# A nanobody at the surface of a YodL-like protein

The target is a YodL-like protein from Bacillales, possibly a single domain of it. Its site spans helix, strand and loop, mixing exposed hydrophobic side chains with charges of both signs.

Target sequence: MLKELTLPMLKQKDYDVTIFQTPEFRQKKGYKQVYRLPIKGASHEECLDHAFRSFNVPDRMPADFSGRFLSTGDIVFIDEGRRGQFYYQLKPGGWAQVNRVHIR

Starting nanobody (VHH) sequence: EVQLVESGGRLVRTGGSLRLSCAASGLTFSYAQMSWFRQAPGKEREVVADILGRGGSTWHADFVKGRFTISRDNAKNTVYLQMNSLKPEDTAVYYCARLDPDSPSAEWHWGQGTQVTVSS

Predicted complex (target, then binder):
Amino acid sequence: MLKELTLPMLKQKDYDVTIFQTPEFRQKKGYKQVYRLPIKGASHEECLDHAFRSFNVPDRMPADFSGRFLSTGDIVFIDEGRRGQFYYQLKPGGWAQVNRVHIR
Amino acid sequence: EVQLVESGGRLVRTGGSLRLSCAASGLTFSYAQMSWFRQAPGKEREVVADILGRGGSTWHADFVKGRFTISRDNAKNTVYLQMNSLKPEDTAVYYCARLDPDSPSAEWHWGQGTQVTVSS
């Protein structure tokens, strides 16, 4: 395992993040964009951890956020422009990358 | 340190009812999404029900909808699963699980489980 040797702790960047939620918890379709913000991280994993922490505690949430606590079924979109568009759904056991059609 | 302790699992007859409890400690319980999972022998663990922190929105899997109800008592740091109209197919170890805002979002915290056995 090379995990400690490959940790990208040397550089942080602002990821362009959008949060999608369905109107009701755990709806299968009808996702809506509920918030967009920059989130710092050295990787997608770290960015997703920061997003989860920021949107699950009232004191950490943006004051103008009106969505529900980030929870299972919700999707975090990370836009890296030319490097790609990445959708992650929160599932039991962690985040899973999903196709953009899941937000229809 | 997070500790989740399930209780209330036992042998019951088909059509019976049972209430499971999960006591949580060492956390900010009121913000945490809490979930019940189950695992039957030889099968993968599957989600049964979720309850969100703050606001208390709930979700139930289709195979238990109308029969099971998840709830929480934040004053007691306890989540419950009321199980009605039990079937032999509900026989499993039931696990309480927690999605904690102060832990990495990719990691769930699990209890040790409580056995529910439904006889015909």

Numbering runs sequentially along each chain and follows no antibody scheme. All structures and binding outcomes here come from computation, and none has been measured.

At the start, the binder's CDR2 surrounds target F25 and R26, while CDR1 meets target F69 and T72. CDR3 stretches from the helical region around target D49, F52 and R60 to the loop at target P92. Each variant is built on the running best and compared with it, and replacements always refer to the binder.

## CDR3 and the helical region

D102E is expected to make little difference and is not kept. Binder D102 forms a salt bridge with target R60, whereas the longer glutamate only grazes target R53. This suggests that the bridge contributes little.

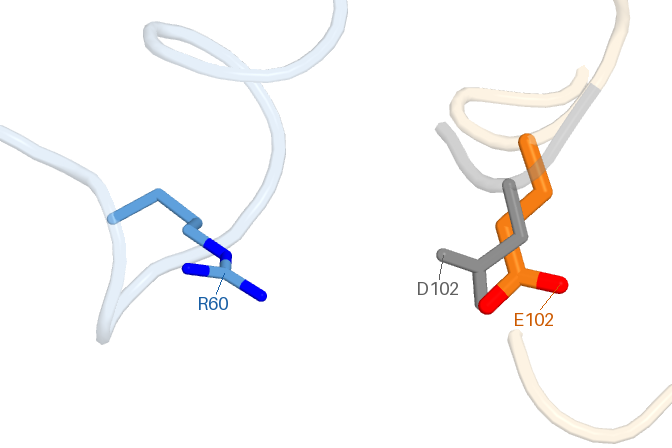
D102E beside target R60, with the old side chain in gray, the new one in orange and the target in blue. These views use one predicted model apiece and draw its polar contacts as dashes; the description keeps to bonds found in a majority of the models.

R54W/P101T/D102T is expected to hurt. In the starting binder, R54 rests on target F69, P101 lies against target N56 and V57, and D102 pairs with target R60. The variant cannot be placed reliably on the target. Losing proline's restraint on CDR3 may matter, but the three effects cannot be separated.

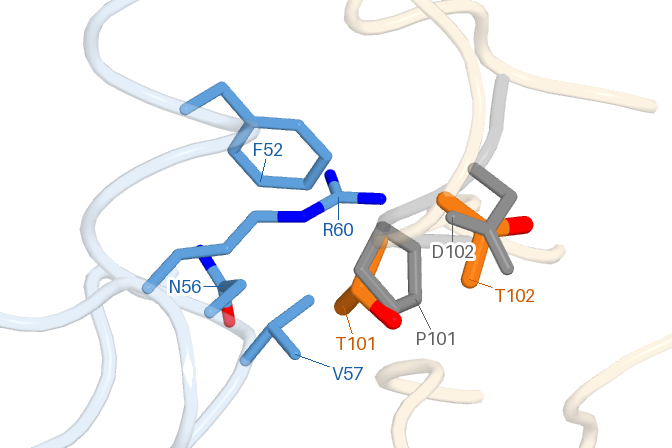
P101T and D102T with target F52, N56, V57 and R60.

With A106S, binding is expected to stay about level. Alanine sits at the fringe of target D49 and G94, and the serine hydroxyl adds a hydrogen bond to that aspartate. The bond may merely repay the cost of displacing water. The starting design remains the running best.

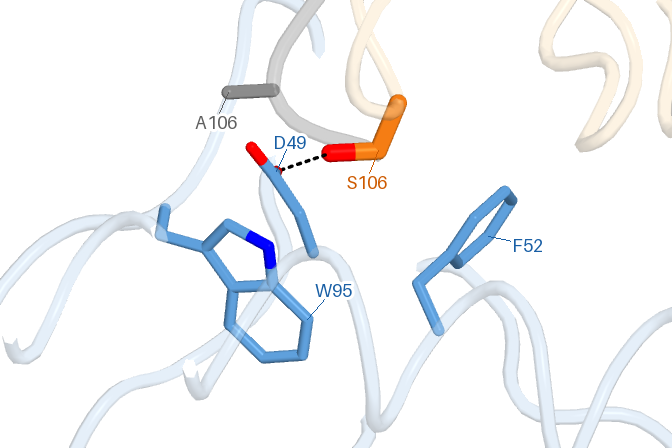
A106S with target D49, F52 and W95, the old binder laid onto the new pose.

## Between target F25 and T72

Q33E/L52A is expected to help, and becomes the running best. Binder E33 keeps glutamine's hydrogen bonds to the side chain and backbone of target T72, and now also presses against that residue and target F25. Binder A52 still meets target F25 but gives up leucine's contact with target S71.

Elsewhere, binder D50 settles against target R26, while binder L99 leaves target L90 and binder S105 loses its backbone hydrogen bond to target D49. A smaller residue at binder position 52 may let its neighbours seat more closely, although neither replacement can be credited alone.

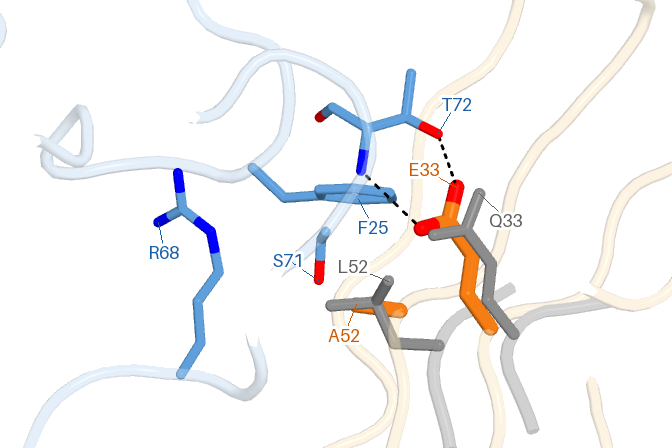
Q33E/L52A with target F25, R68, S71 and T72.

## Along CDR3, from target P92 to R60

T58L/A106I/W108S is expected to hurt badly. Beforehand, binder T58 brushes target F25, A106 sits against target F52, and W108 covers target P92. Afterwards no dependable arrangement emerges. Serine cannot offer proline a broad ring face, and isoleucine may crowd the space that alanine fills.

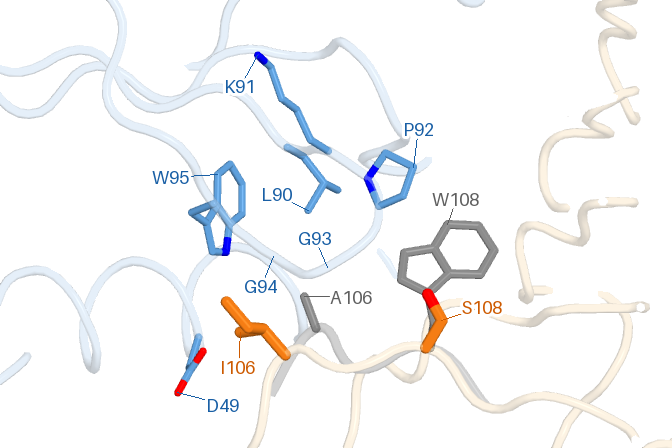
A106I and W108S laid onto the earlier pose, with target D49 and L90 through W95.

Y31A/W108Y is also expected to hurt greatly. It removes the ring that binder Y31 lays on target P58 and F69 and shrinks the one over target P92. The new contacts are uncertain, so the loss of aromatic surface at either place is only a possible cause.

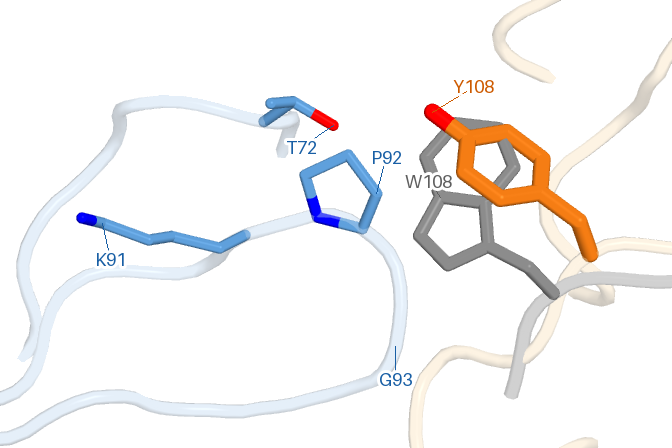
W108Y with target T72, K91, P92 and G93.

D102E, now on the Q33E/L52A background, is expected neither to help nor to hurt. Here the aspartate has no consistent partner, and glutamate only skims target V57 and R60. The position appears peripheral, and binder D102 stays.

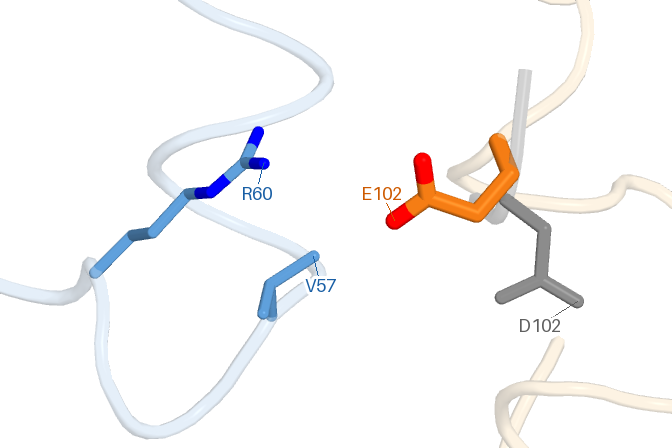
D102E with target V57 and R60.

S57R/P101N/A106I is expected to hurt severely. In the running best, binder S57 lies against target F25, P101 lightly meets target F52, N56 and V57, and A106 rests on target F52. The variant has no trustworthy placement. Added bulk at two small positions, or a looser CDR3, could be responsible.

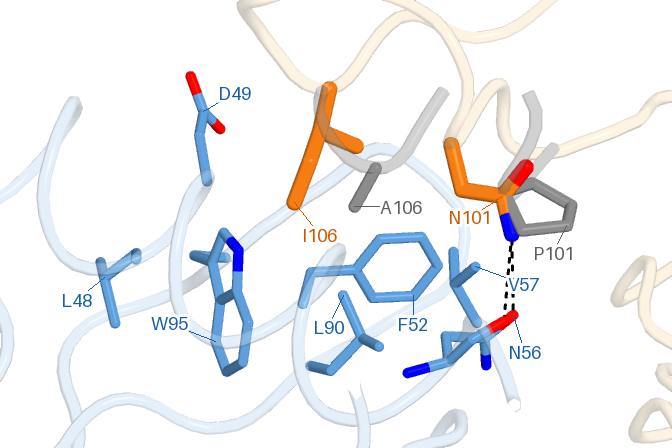
A106I and P101N with nearby target residues, including D49, F52, N56 and V57.

## Around target F69 and F52

Y31D/R54G/L99S is expected to help, and all three replacements are carried forward. Binder Y31 had leaned on target P58 and F69, R54 on target F69, and L99 on target F52. Their smaller successors make only glancing contact with the same phenylalanines.

Meanwhile binder E33 trades contact with target F25 for target S71, and the backbone of binder S105 regains its hydrogen bond to target D49. The reduced packing does not itself explain the gain. Trimming these side chains may allow the rest of the interface to settle.

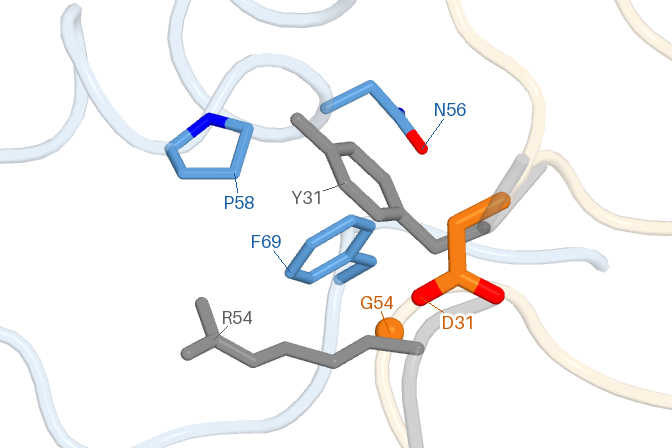
Y31D and R54G with target N56, P58 and F69.

G53P/A106G/W108Q is expected to hurt a great deal. Binder G53 had been just within reach of target F69 and S71, with A106 on target F52 and W108 across target P92 and G93. The variant's position is unresolved. Plausibly, proline constrains CDR2 while the other replacements strip nonpolar surface from CDR3.

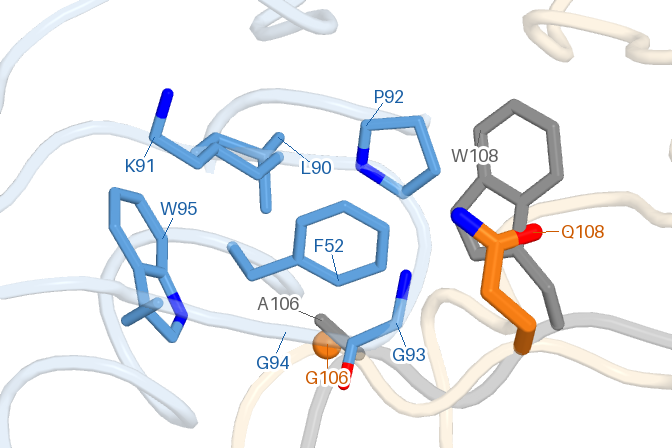
W108Q and A106G with target F52 and L90 through W95.

## The loops at target F25 and P92

T58S/W59Y/W108L is expected to hurt markedly. Yet each new side chain keeps the old partners: binder S58 grazes target F25, Y59 meets target F25 and R26, and L108 meets target P92 and G93. Among other shifts, binder D50 loses its packing against target R26, and binder S57 leaves target F25. Smaller residues may touch the same partners without covering them as well as tryptophan does.

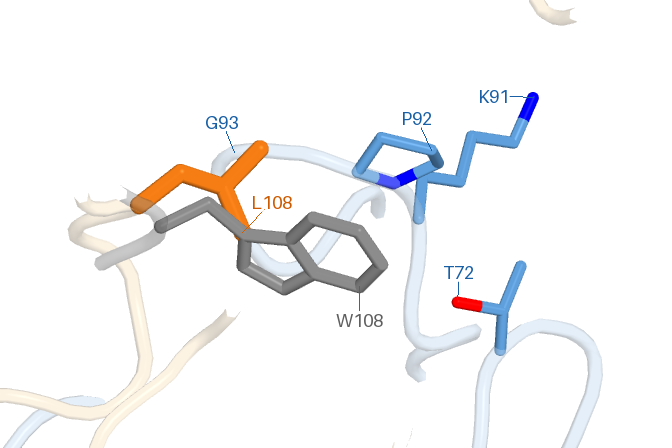
W108L with target T72, K91, P92 and G93.

The pair D50I/S57M is expected to hurt heavily. Binder I50 still lies against target F25 and R26 but cannot form aspartate's salt bridge with the arginine. Binder M57 keeps serine's contact with target F25 and also reaches target R68. Although packing increases elsewhere too, leaving an arginine without its countercharge may cost more than these contacts return.

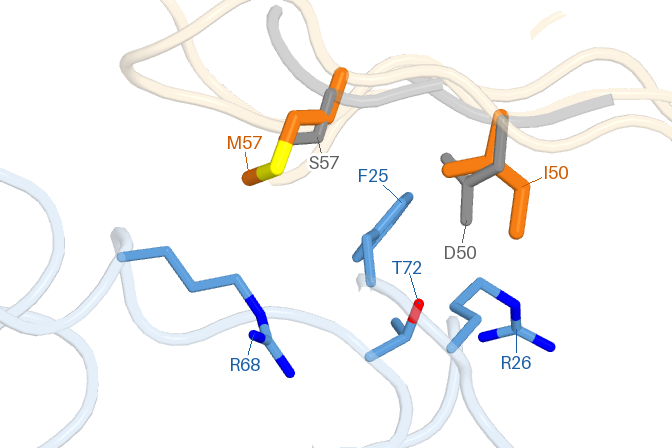
D50I/S57M with target F25, R26, R68 and T72.

## Target F69 and the acidic helix

G54S/S105Y/W108F is expected to hurt sharply. In the running best, binder G54 skims target F69, the S105 backbone bonds to target D49, and W108 spans target P92 and G93. No reliable complex is predicted for the variant, so the contacts cannot show which change is responsible.

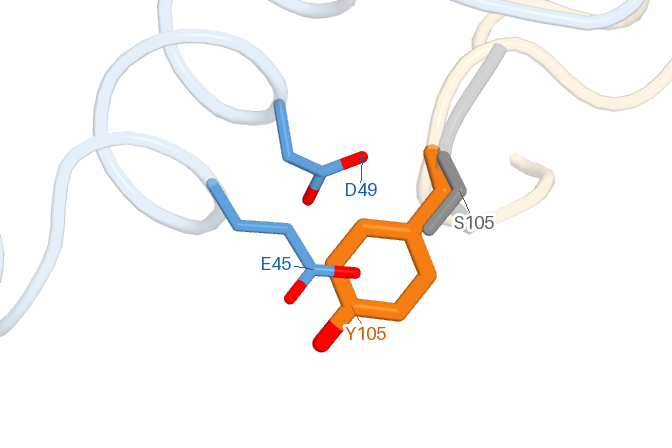
S105Y with target E45 and D49.

G53A/P101N/S105R is expected to hurt substantially, despite several new bonds. Binder A53 turns glycine's faint contacts into packing against target F69 and a backbone hydrogen bond to target S71. Binder N101 bonds to the backbone of target N56 but drops proline's contact with target V57. Binder R105 exchanges the backbone bond to target D49 for a salt bridge with target E45.

Binder A106 also gains a backbone bond to target G94, while the binder's framework residue F37 loses target P92. The new bonds may come at the price of a poorer overall fit.

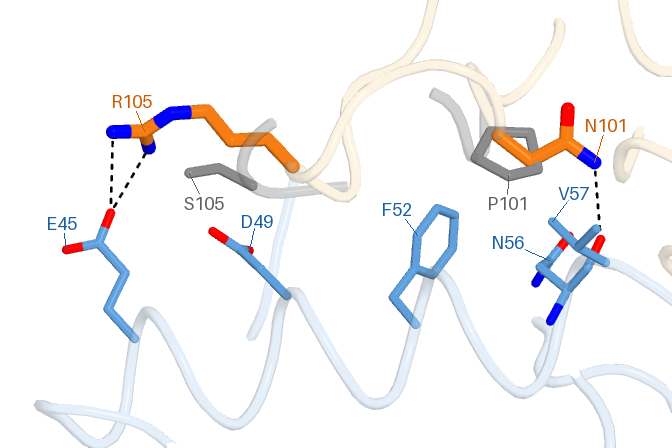
P101N and S105R with target E45, D49, F52, N56 and V57.

Together, A52L/G53P are expected to hurt greatly. Leucine meets target F25 as alanine did, and proline lies more firmly on target F69 than glycine, but binder D50 loses its packing against target R26. Extra bulk and stiffness in CDR2 may disturb that neighbouring pair.

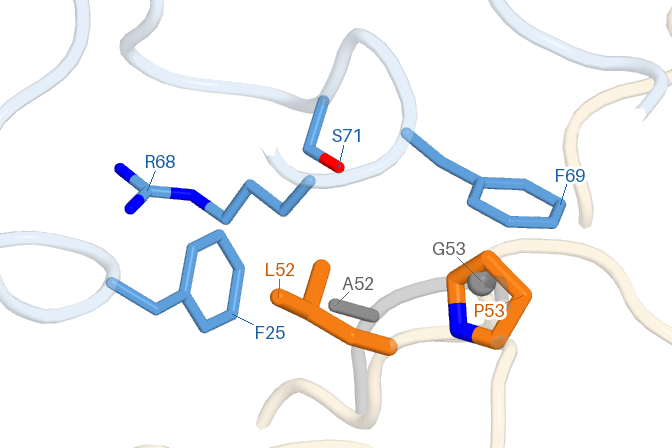
A52L/G53P with target F25, R68, F69 and S71.

S105G/W108Y is expected to hurt. Glycine preserves the backbone bond to target D49, and tyrosine still lies over target P92 and G93. The contacts leave the decline unexplained, though a more flexible loop or a smaller ring could contribute.

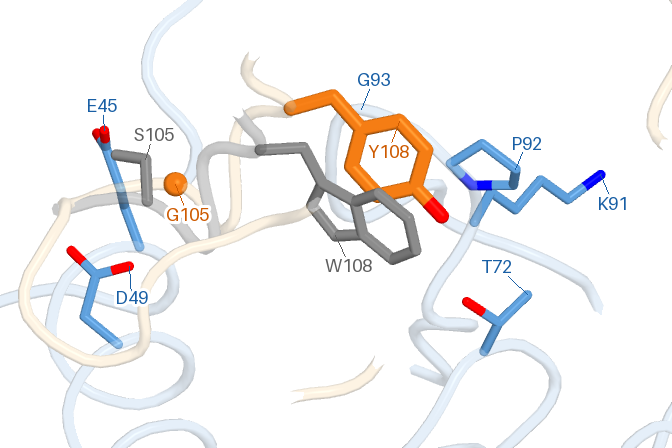
S105G/W108Y with target E45, D49, T72, K91, P92 and G93.

## Polar partners across the site

E33N/D50H is expected to hurt severely. Binder E33 had hydrogen-bonded to target T72, and D50 had formed the salt bridge with target R26. The variant cannot be positioned with confidence. Asparagine may be too short for the first role, and a mostly neutral histidine is a poor substitute in the second.

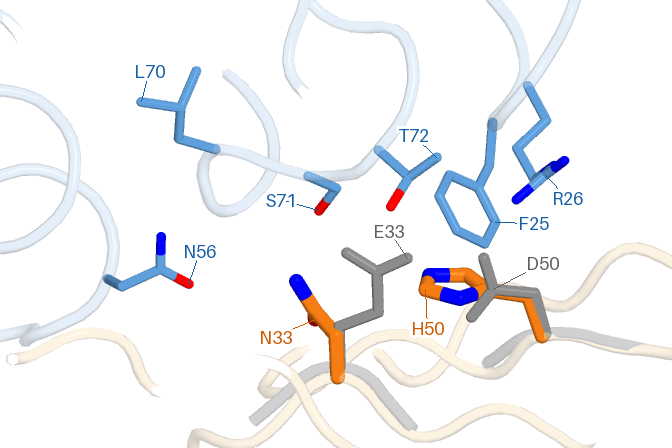
E33N/D50H laid onto the earlier pose, with target F25, R26, N56, L70, S71 and T72.

S105N is expected to help, and joins the running best. Asparagine retains serine's backbone bond to target D49, and also lies against target E45 and hydrogen-bonds to it. Binder E33 regains contact with target F25. This single replacement earns the credit, probably because its amide reaches a further acidic partner without giving up the existing one.

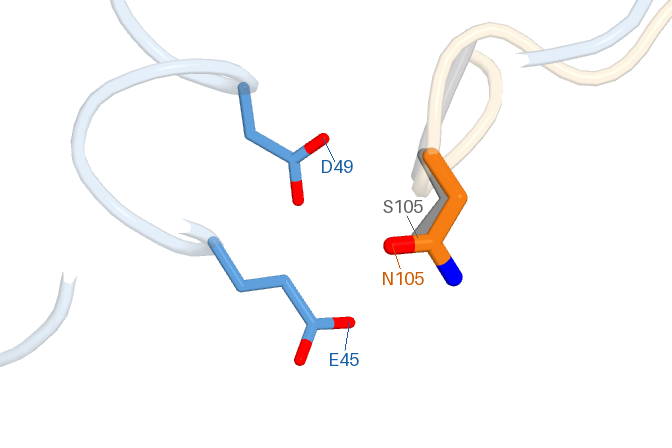
S105N with target E45 and D49.

For F29Y, no appreciable change is expected, and binder F29 stays. Either ring rests on target V57, and the tyrosine hydroxyl adds a hydrogen bond to target R60. That arginine may be served about as well by water.

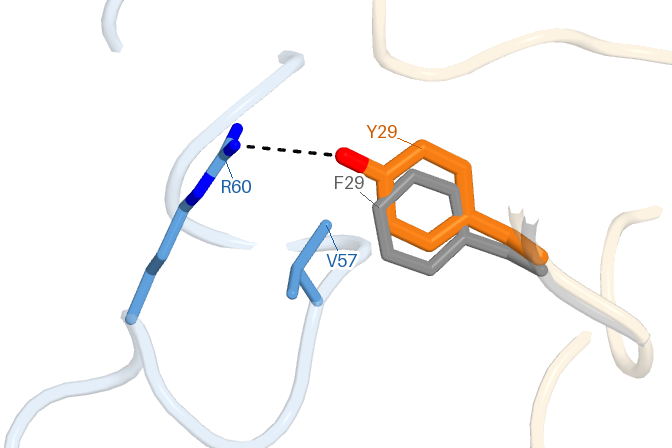
F29Y with target V57 and R60.

## The whole interface

The overall best design carries Y31D/Q33E/L52A/R54G/L99S/S105N. Together these replacements are expected to help greatly relative to the start, and the interface is predicted with confidence.

Final sequence: EVQLVESGGRLVRTGGSLRLSCAASGLTFSDAEMSWFRQAPGKEREVVADIAGGGGSTWHADFVKGRFTISRDNAKNTVYLQMNSLKPEDTAVYYCARSDPDSPNAEWHWGQGTQVTVSS

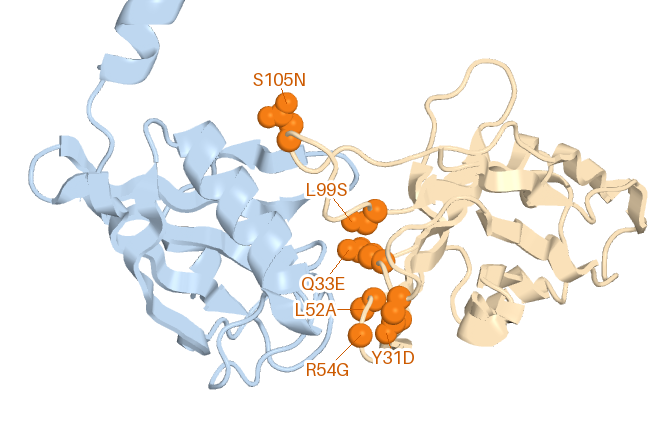
The final complex, with the target in pale blue, the binder in pale orange and the side chains that differ from the start as orange spheres.

Around target F25, the predictions favor a binder with aspartate at 50 to pair with target R26, glutamate at 33 to hydrogen-bond with target T72, and small residues at 52 and 57 beside tryptophan at 59. Over target P92 they favor binder W108, accompanied by framework F37. Every variant lacking that tryptophan fares worse, even with another aromatic ring, although each carries other replacements too.

Along the helical region, the favored binder has asparagine at 105 for target E45 and D49, alanine at 106 against target F52, and proline at 101 against target N56 and V57. Among these preferences, only the gain from asparagine is isolated by a single replacement. Small side chains at binder 31, 54 and 99 are favored as a group, while 29 and 102 tolerate conservative changes.

The predictions argue against combinations that shrink the binder's interface tryptophans, remove its charge at 50, or crowd and stiffen CDR2 at 52 and 53. They favor an added hydrogen bond only in some settings, and most clearly where the existing fit survives.